Interviewer: The binder covers a patch of loops, strands and helix on a bacterial PemK/MazF family toxin, where hydrophobic side chains lie beside acidic ones.

The target is: MSLALRAGQIVTADWRDALPKEPNRLRPAIVVEDSELFDPAYPNVLLVPITEDAQLGIPDLSVPIAPTAENGCTKPCFALATHVTATSKARIRPTASAITGAQLEAIRARIAIALGLA

The starting 74-residue minibinder is: SKVTAEEIRRWFDAVIEAAGDPDEAASKAETAWMAVATVGGYSKEEMQELQKKADAGMDNYVKTGIFILDLPEN

Predicted structure:
């Protein structure tokens, strides 16, 4: 898998500063920014977290992610578009996993709705 | 469809107002402009200009307590 980040790629993010101390603070997330808009050297990346807990999001603004070999999920998960956040690239580790283009488009549409842009 | 300058300014104002301190405001502003650029129908050039304007607005906010996002109307 490429070392460069790309839209739809799944990463693990270290969000320890936003959470109480825990033994495992690495969380899976999806790169949702447009790959053509941001320079590769830009220090931040736009992420949407993935969770198995549907209760953490707003149902109409969460995108279900069924497990596949390509996305690396072992249980049904949800992309929480309302939790989109810019995160330092220093805090993430890329994975070989990715969501589909259709799922990426669905997440972006829900980000737009959450921002009041659609 | 492309977001309007008024929609962008309102969103930034709401995010800055909700923040509890300048560091939180800066983080939320970063999310705001990156998200708007991604889903708002912006070209790369328009995104770069939004970034510059958002950075300038944050600098003024830190200095004066007033956030101003000087975007051209569209």
């Amino acid at each position: 898998m490429s070392l460069a980040l790309r839209a739809g790629q799944i990463v693990t993010a270290d969000w320890r500063d936003a959470l109480p101390k825990e033994p495992n603070r690495l969380r899976p997330a999806i790169v949702v920014e447009d790959s053509e808009l941001f320079d590769p050297a830009y220090p931040n990346v736009l992420l949407v977290p993935i969770t198995e807990d549907a209760q953490l999001g707003i149902p109409d603004l969460s995108v279900p992610i069924a497990p596949t070999a390509e996305n690396g999920c072992t249980k049904p998960c949800f992309a929480l578009a309302t939790h989109v956040t810019a995160t330092s690239k220093a805090r993430i580790r890329p994975t070989a996993s990715a969501i589909t283009g259709a799922q990426l488009e669905a997440i972006r549409a829900r980000i737009a709705i959450a921002l009041g842009l659609a | 469809s492309k977001v309007t300058a008024e929609e962008i300014r309102r969103w930034f104002d709401a995010v800055i107002e909700a923040a509890g301190d300048p560091d939180e405001a800066a983080s939320k502003a970063e999310t705001a402009w990156m998200a708007v650029a991604t889903v708002g129908g912006y070209s790369k050039e328009e995104m770069q200009e939004l970034q510059k304007k958002a950075d300038a607005g944050m600098d003024n906010y830190v200095k004066t307590g007033i956030f101003i996002l000087d975007l051209p109307e569209n």

Designer: All structures and binding outcomes here are computed, not measured.

Interviewer: Binder Val3 touches target Leu117, Glu30 hydrogen-bonds to target Tyr42 and Asn44, and Thr38 meets target Glu33. How do V3R, E30K and T38F affect recognition?

Designer: Predicted recognition suffers greatly. No reliable pose emerges, and the three changes cannot be separated here.

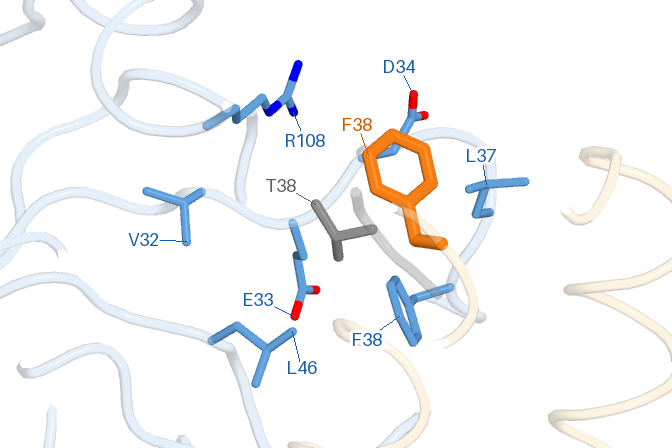
T38F near target Glu33, Leu37 and Arg108, with the old side chain gray, the new orange and target residues blue. Here and below, any dashes link polar atoms that lie close in one sampled model; a bond that most other predictions lack is treated as absent in the text.

Interviewer: Binder Ala14 has no steady contact, while Met47 touches target Leu37 and Phe38. Would A14R with M47A make a poorer binder?

Designer: No, a far better one is predicted, making this the best design so far. Ala47 keeps both contacts, while binder Ala37 gains target Phe38 and Thr38 gains target Leu46. Less bulk may let the helices settle closer, though neither change is isolated.

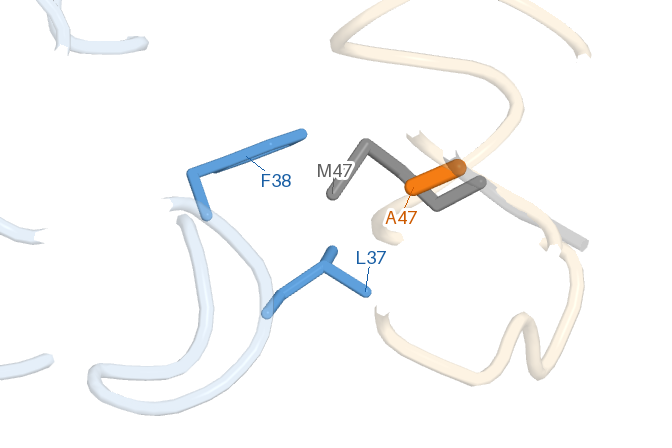
M47A beside target Leu37 and Phe38.

Interviewer: Rate E30I, Y42F and S43K on that design. Glu30 bonds to target Tyr42 and Asn44; the binder's own Tyr42 and Ser43 graze target Leu37.

Designer: They hurt predicted binding. Ile30 touches target Asn44 and Ala86 without hydrogen bonds, which may contribute. Binder Trp33 replaces Gln51 in bonding to target Tyr42.

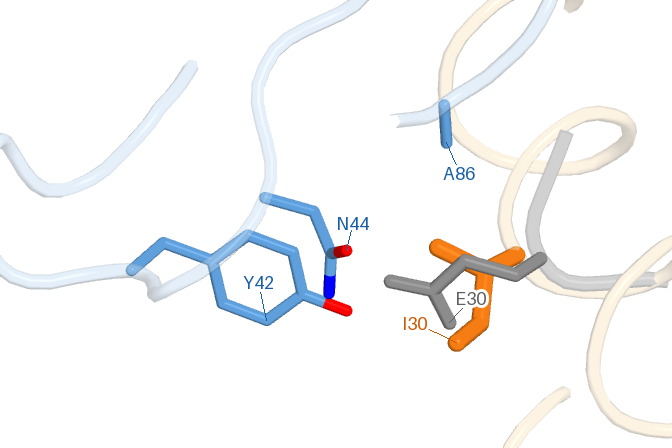
E30I beside target Tyr42, Asn44 and Ala86.

Interviewer: Binder Thr31 touches target Thr85 and bonds to the backbone of Ala86. Would T31G, with E30P and S43A, help engagement?

Designer: No, it should hinder engagement severely, leaving no dependable pose. Proline and glycine may destabilize the binder's second helix, besides removing hydrogen bonds.

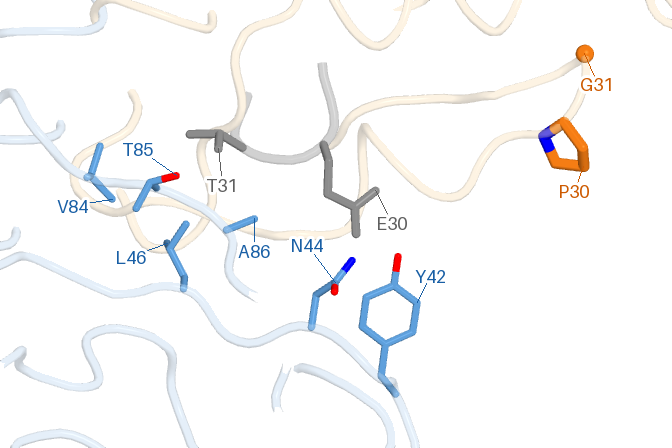
E30P and T31G, overlaid on the earlier pose, near target Asn44, Thr85 and Ala86.

Interviewer: Binder Glu7 brushes target Gly116 and Leu117, Thr38 touches target Leu46, and Val62 has no steady partner. Do E7Q, T38V and V62K make it less sticky?

Designer: No, it is predicted to be stickier, and all three carry forward. Gln7 rests against target Leu117, and Val38 against target Glu33, Leu37, Phe38, Leu46 and Arg108. Swapping hydroxyl for methyl plausibly suits that partly greasy pocket, though the credit cannot be divided.

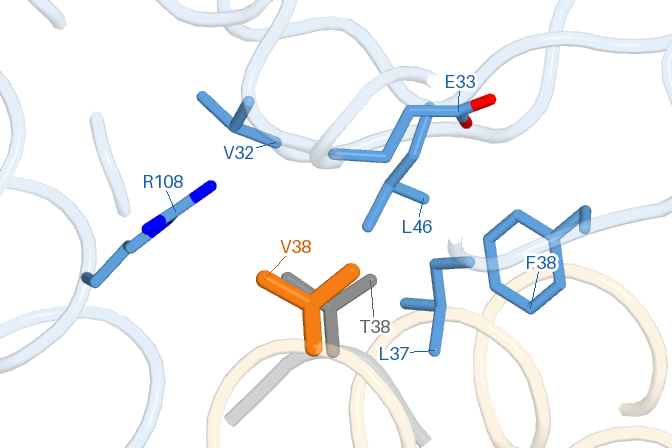
T38V among target Glu33, Leu37, Phe38, Leu46 and Arg108.

Interviewer: Binder Ala37 sits against target Phe38. What does A37L do to recognition?

Designer: Modelled recognition falls sharply. The leucine keeps that contact, but binder Ala47 loses target Phe38 and Lys44 loses target Leu37. The extra bulk may displace the third helix.

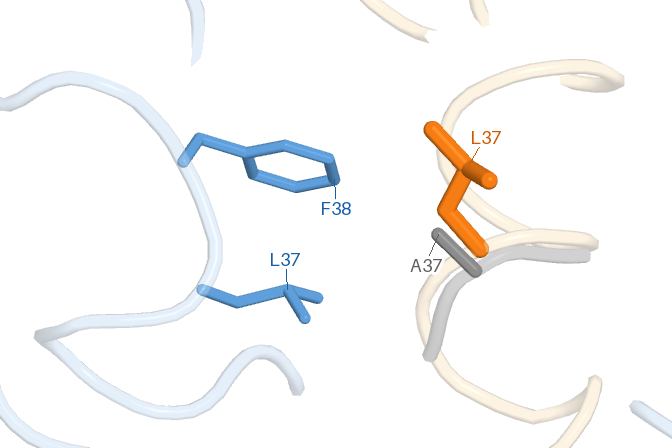
A37L beside target Leu37 and Phe38.

Interviewer: Suppose Q7F, E30W and T31L replace binder residues touching target Leu117, Asn44 and Ala86, respectively. Is the binder poorer?

Designer: Yes, far poorer in prediction, with no credible pose. Bulky groups replacing hydrogen-bonding ones could be responsible.

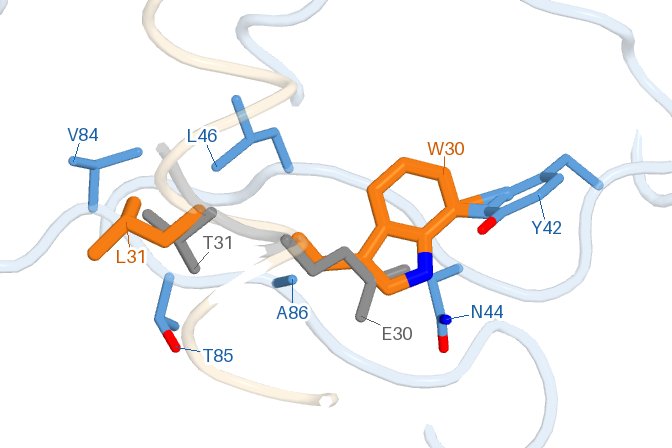
T31L and E30W near target Tyr42, Asn44 and Ala86.

Interviewer: How would you rate T31W alone, replacing the threonine that bonds to target Ala86?

Designer: It hurts predicted binding badly. Trp31 touches target Asn44 and Ala86, but the backbone bond disappears and binder Glu30 loses its packing against both. This spot probably suits something small and polar.

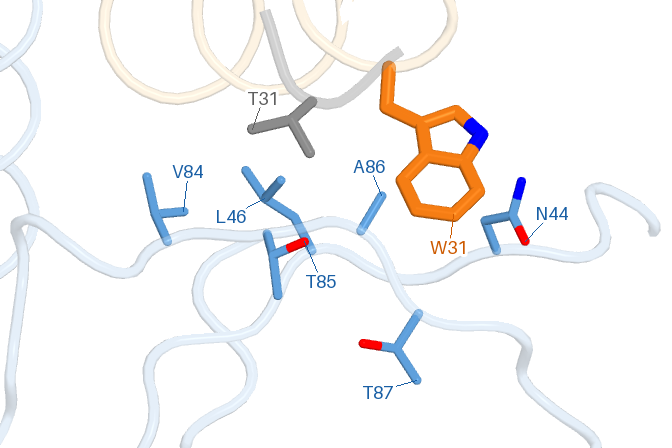
T31W near target Asn44, Thr85 and Ala86.

Interviewer: Would you expect E30K alone to help, given Glu30's bonds to target Tyr42 and Asn44?

Designer: No, it should greatly hinder engagement. Lysine cannot accept hydrogen bonds as glutamate does, but without a trustworthy pose the cause is uncertain.

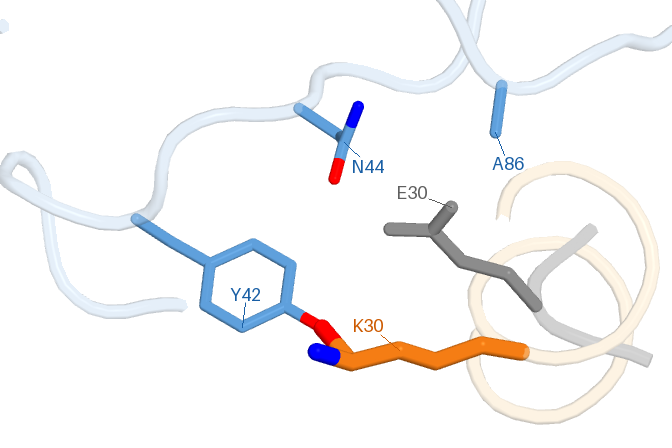
E30K near target Tyr42, Asn44 and Ala86.

Interviewer: Binder Ala37 meets target Phe38, while Ser43 skims and Lys44 touches target Leu37. Is the A37L, S43A, K44D variant less sticky?

Designer: Yes, much less by prediction, with no settled pose. A37L is already harmful alone, and Asp44 may be repelled by the target's acidic loop.

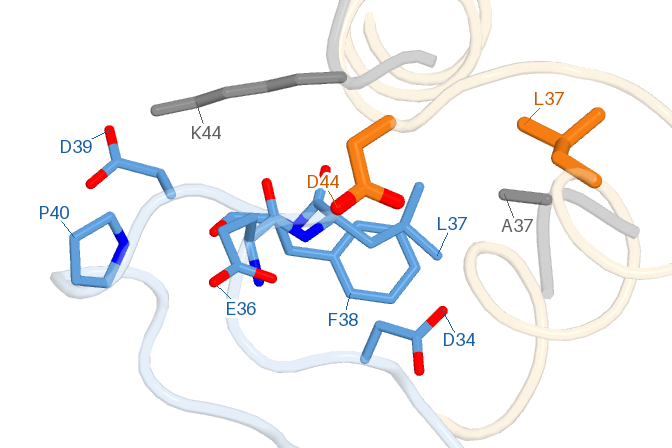
K44D and A37L, overlaid on the earlier pose, near target Glu36, Phe38 and Asp39.

Interviewer: Binder Trp33 lies against target Phe38 and Tyr42, and Ala37 against that same phenylalanine. How does recognition respond to W33L with A37G?

Designer: It suffers heavily in the model. Leu33 makes no lasting contact and Gly37 hardly reaches target Phe38, suggesting these aromatic rings need covering.

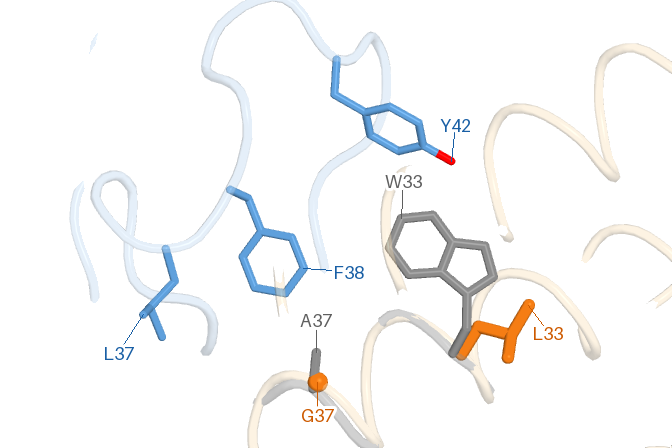
A37G and W33L near target Leu37, Phe38 and Tyr42.

Interviewer: Binder Met34 nestles among target Phe38, Tyr42, Val45 and Leu46. Would M34R make a poorer binder?

Designer: Yes, a far poorer one is predicted, despite a salt bridge to target Glu33 and a bond to the target's Asn44 backbone. Binder Glu30 loses its bond to target Tyr42, and Val38 loses target Phe38, so arginine's broad tip may disturb its neighbors.

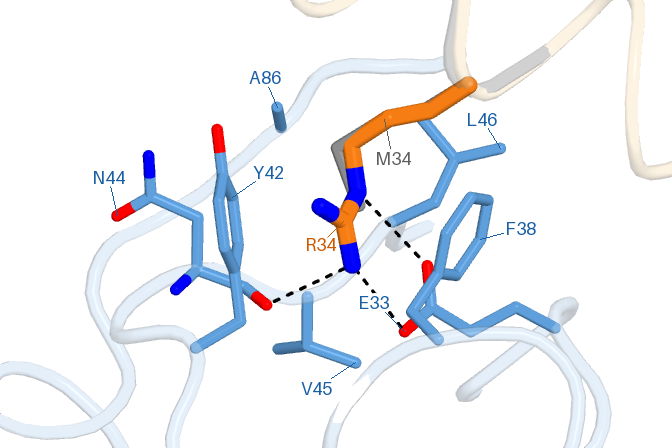
M34R among target Glu33, Phe38, Tyr42 and Asn44.

Interviewer: Rate E30H, M34F and V39A. Binder Glu30 and Met34 both touch target Tyr42; Val39 meets the target helix at Arg108, Ile111 and Ala112.

Designer: They hurt computed binding severely, and no convincing pose remains. Crowding at binder position 34 or lost packing at 39 might contribute.

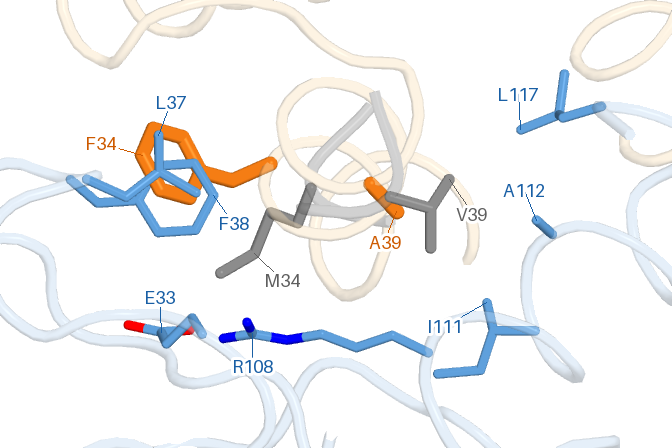
M34F and V39A, overlaid on the earlier pose, near target Phe38, Arg108 and Ile111.

Interviewer: Trp11, in the binder's first helix, touches target Leu115. Would W11I help engagement?

Designer: Yes, it should help, and this becomes the best design so far. Ile11 reaches both target Leu115 and Leu117, perhaps because a compact, branched side chain fits the leucines better than a flat ring.

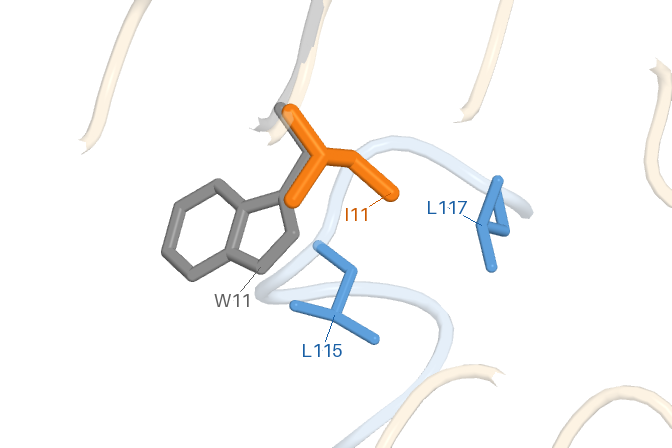
W11I beside target Leu115 and Leu117.

Interviewer: Binder Gln7 rests on target Leu117. Does Q7I reduce stickiness?

Designer: Yes, predicted stickiness drops steeply. Ile7 only grazes target Leu115 and Leu117, and binder Arg14 loses a hydrogen bond it now makes to the Leu115 backbone. Glutamine's longer reach may help position this helix.

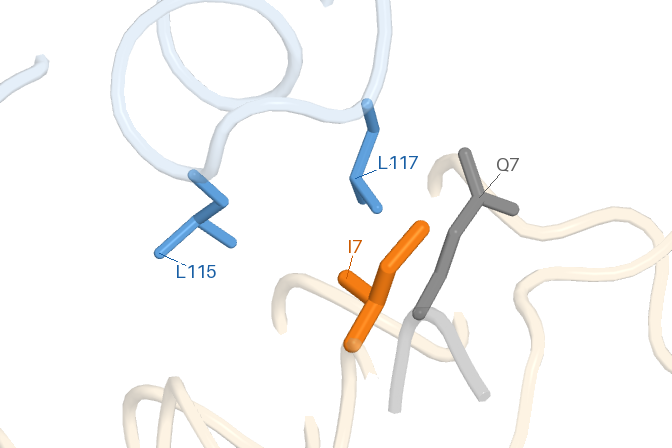
Q7I beside target Leu115 and Leu117.

Interviewer: Binder Val36 just brushes target Leu115. What is the effect of V36I on recognition?

Designer: Predicted recognition looks essentially the same, so valine stays. Ile36 is equally peripheral, and its extra carbon apparently finds little to touch.

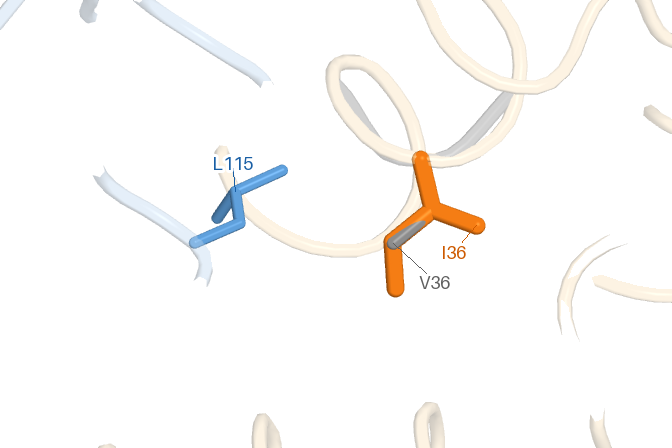
V36I near target Leu115.

Interviewer: Suppose M34K replaces the methionine among target Phe38, Tyr42, Val45 and Leu46. Is the binder poorer?

Designer: No, it is predicted to be about as good, and methionine stays. Lys34 makes the same contacts as arginine, including the salt bridge to target Glu33, but its neighbors keep theirs. Its slimmer tip may explain the difference.

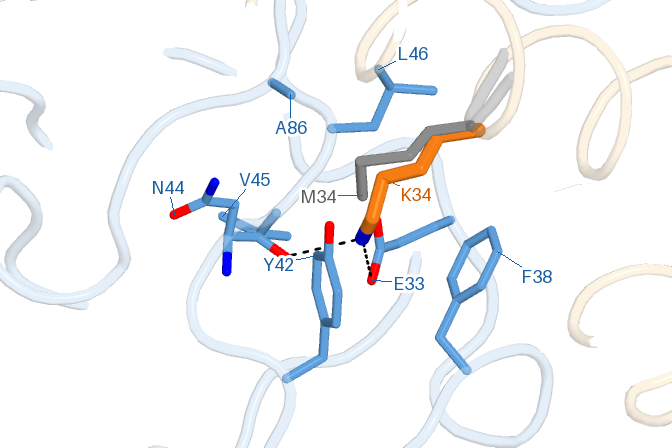
M34K among target Glu33, Phe38, Tyr42 and Asn44.

Interviewer: Rate E30R, replacing the glutamate bonded to target Tyr42 and Asn44.

Designer: Neutral in prediction, so glutamate stays. Arg30 loses those bonds but lies against target Tyr42, Asn44 and Ala86, and binder Met34 gains target Asn44. Packing may compensate, so negative charge seems dispensable. The contacts don't explain why lysine fares so differently, although that variant also lacks W11I.

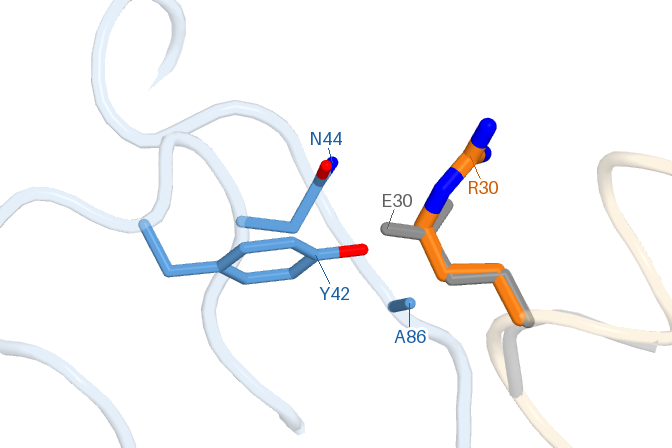
E30R beside target Tyr42, Asn44 and Ala86.

Interviewer: Which design ranks highest overall?

Designer: The one carrying E7Q, W11I, A14R, T38V, M47A and V62K, predicted to bind far better than the start, with a confident interface.

Its sequence is: SKVTAEQIRRIFDRVIEAAGDPDEAASKAETAWMAVAVVGGYSKEEAQELQKKADAGMDNYKKTGIFILDLPEN

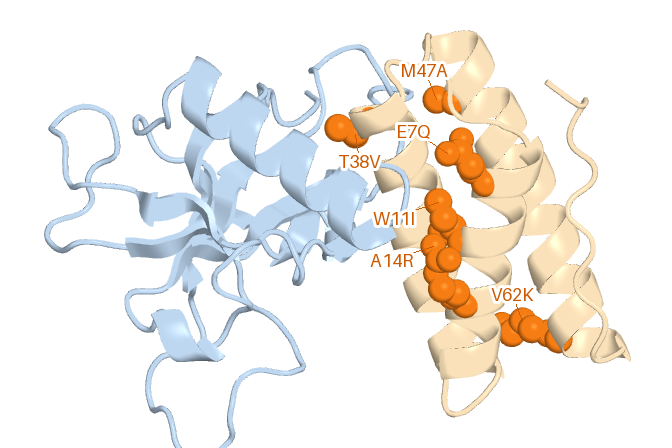
The final complex, with the target pale blue, the binder pale orange and side chains differing from the start as orange spheres.

Interviewer: What does this target want from a binder?

Designer: The predictions favor a closely fitted second helix. Binder Trp33 and Met34 cover target Phe38 and Tyr42, Val38 reaches target Leu46, and Val39 meets the target helix, with small alanines at binder positions 37 and 47. Binder Thr31 bonds to the target backbone, while Gln7, Ile11 and Arg14 hold the target's Leu115 to Leu117 stretch.

Binder position 30 accepts glutamate or arginine, and 34 methionine or lysine. The predictions disfavor lysine at 30, arginine at 34, isoleucine at 7, and added bulk at 31 or 37. A new contact seems worth little if it costs the neighbors theirs.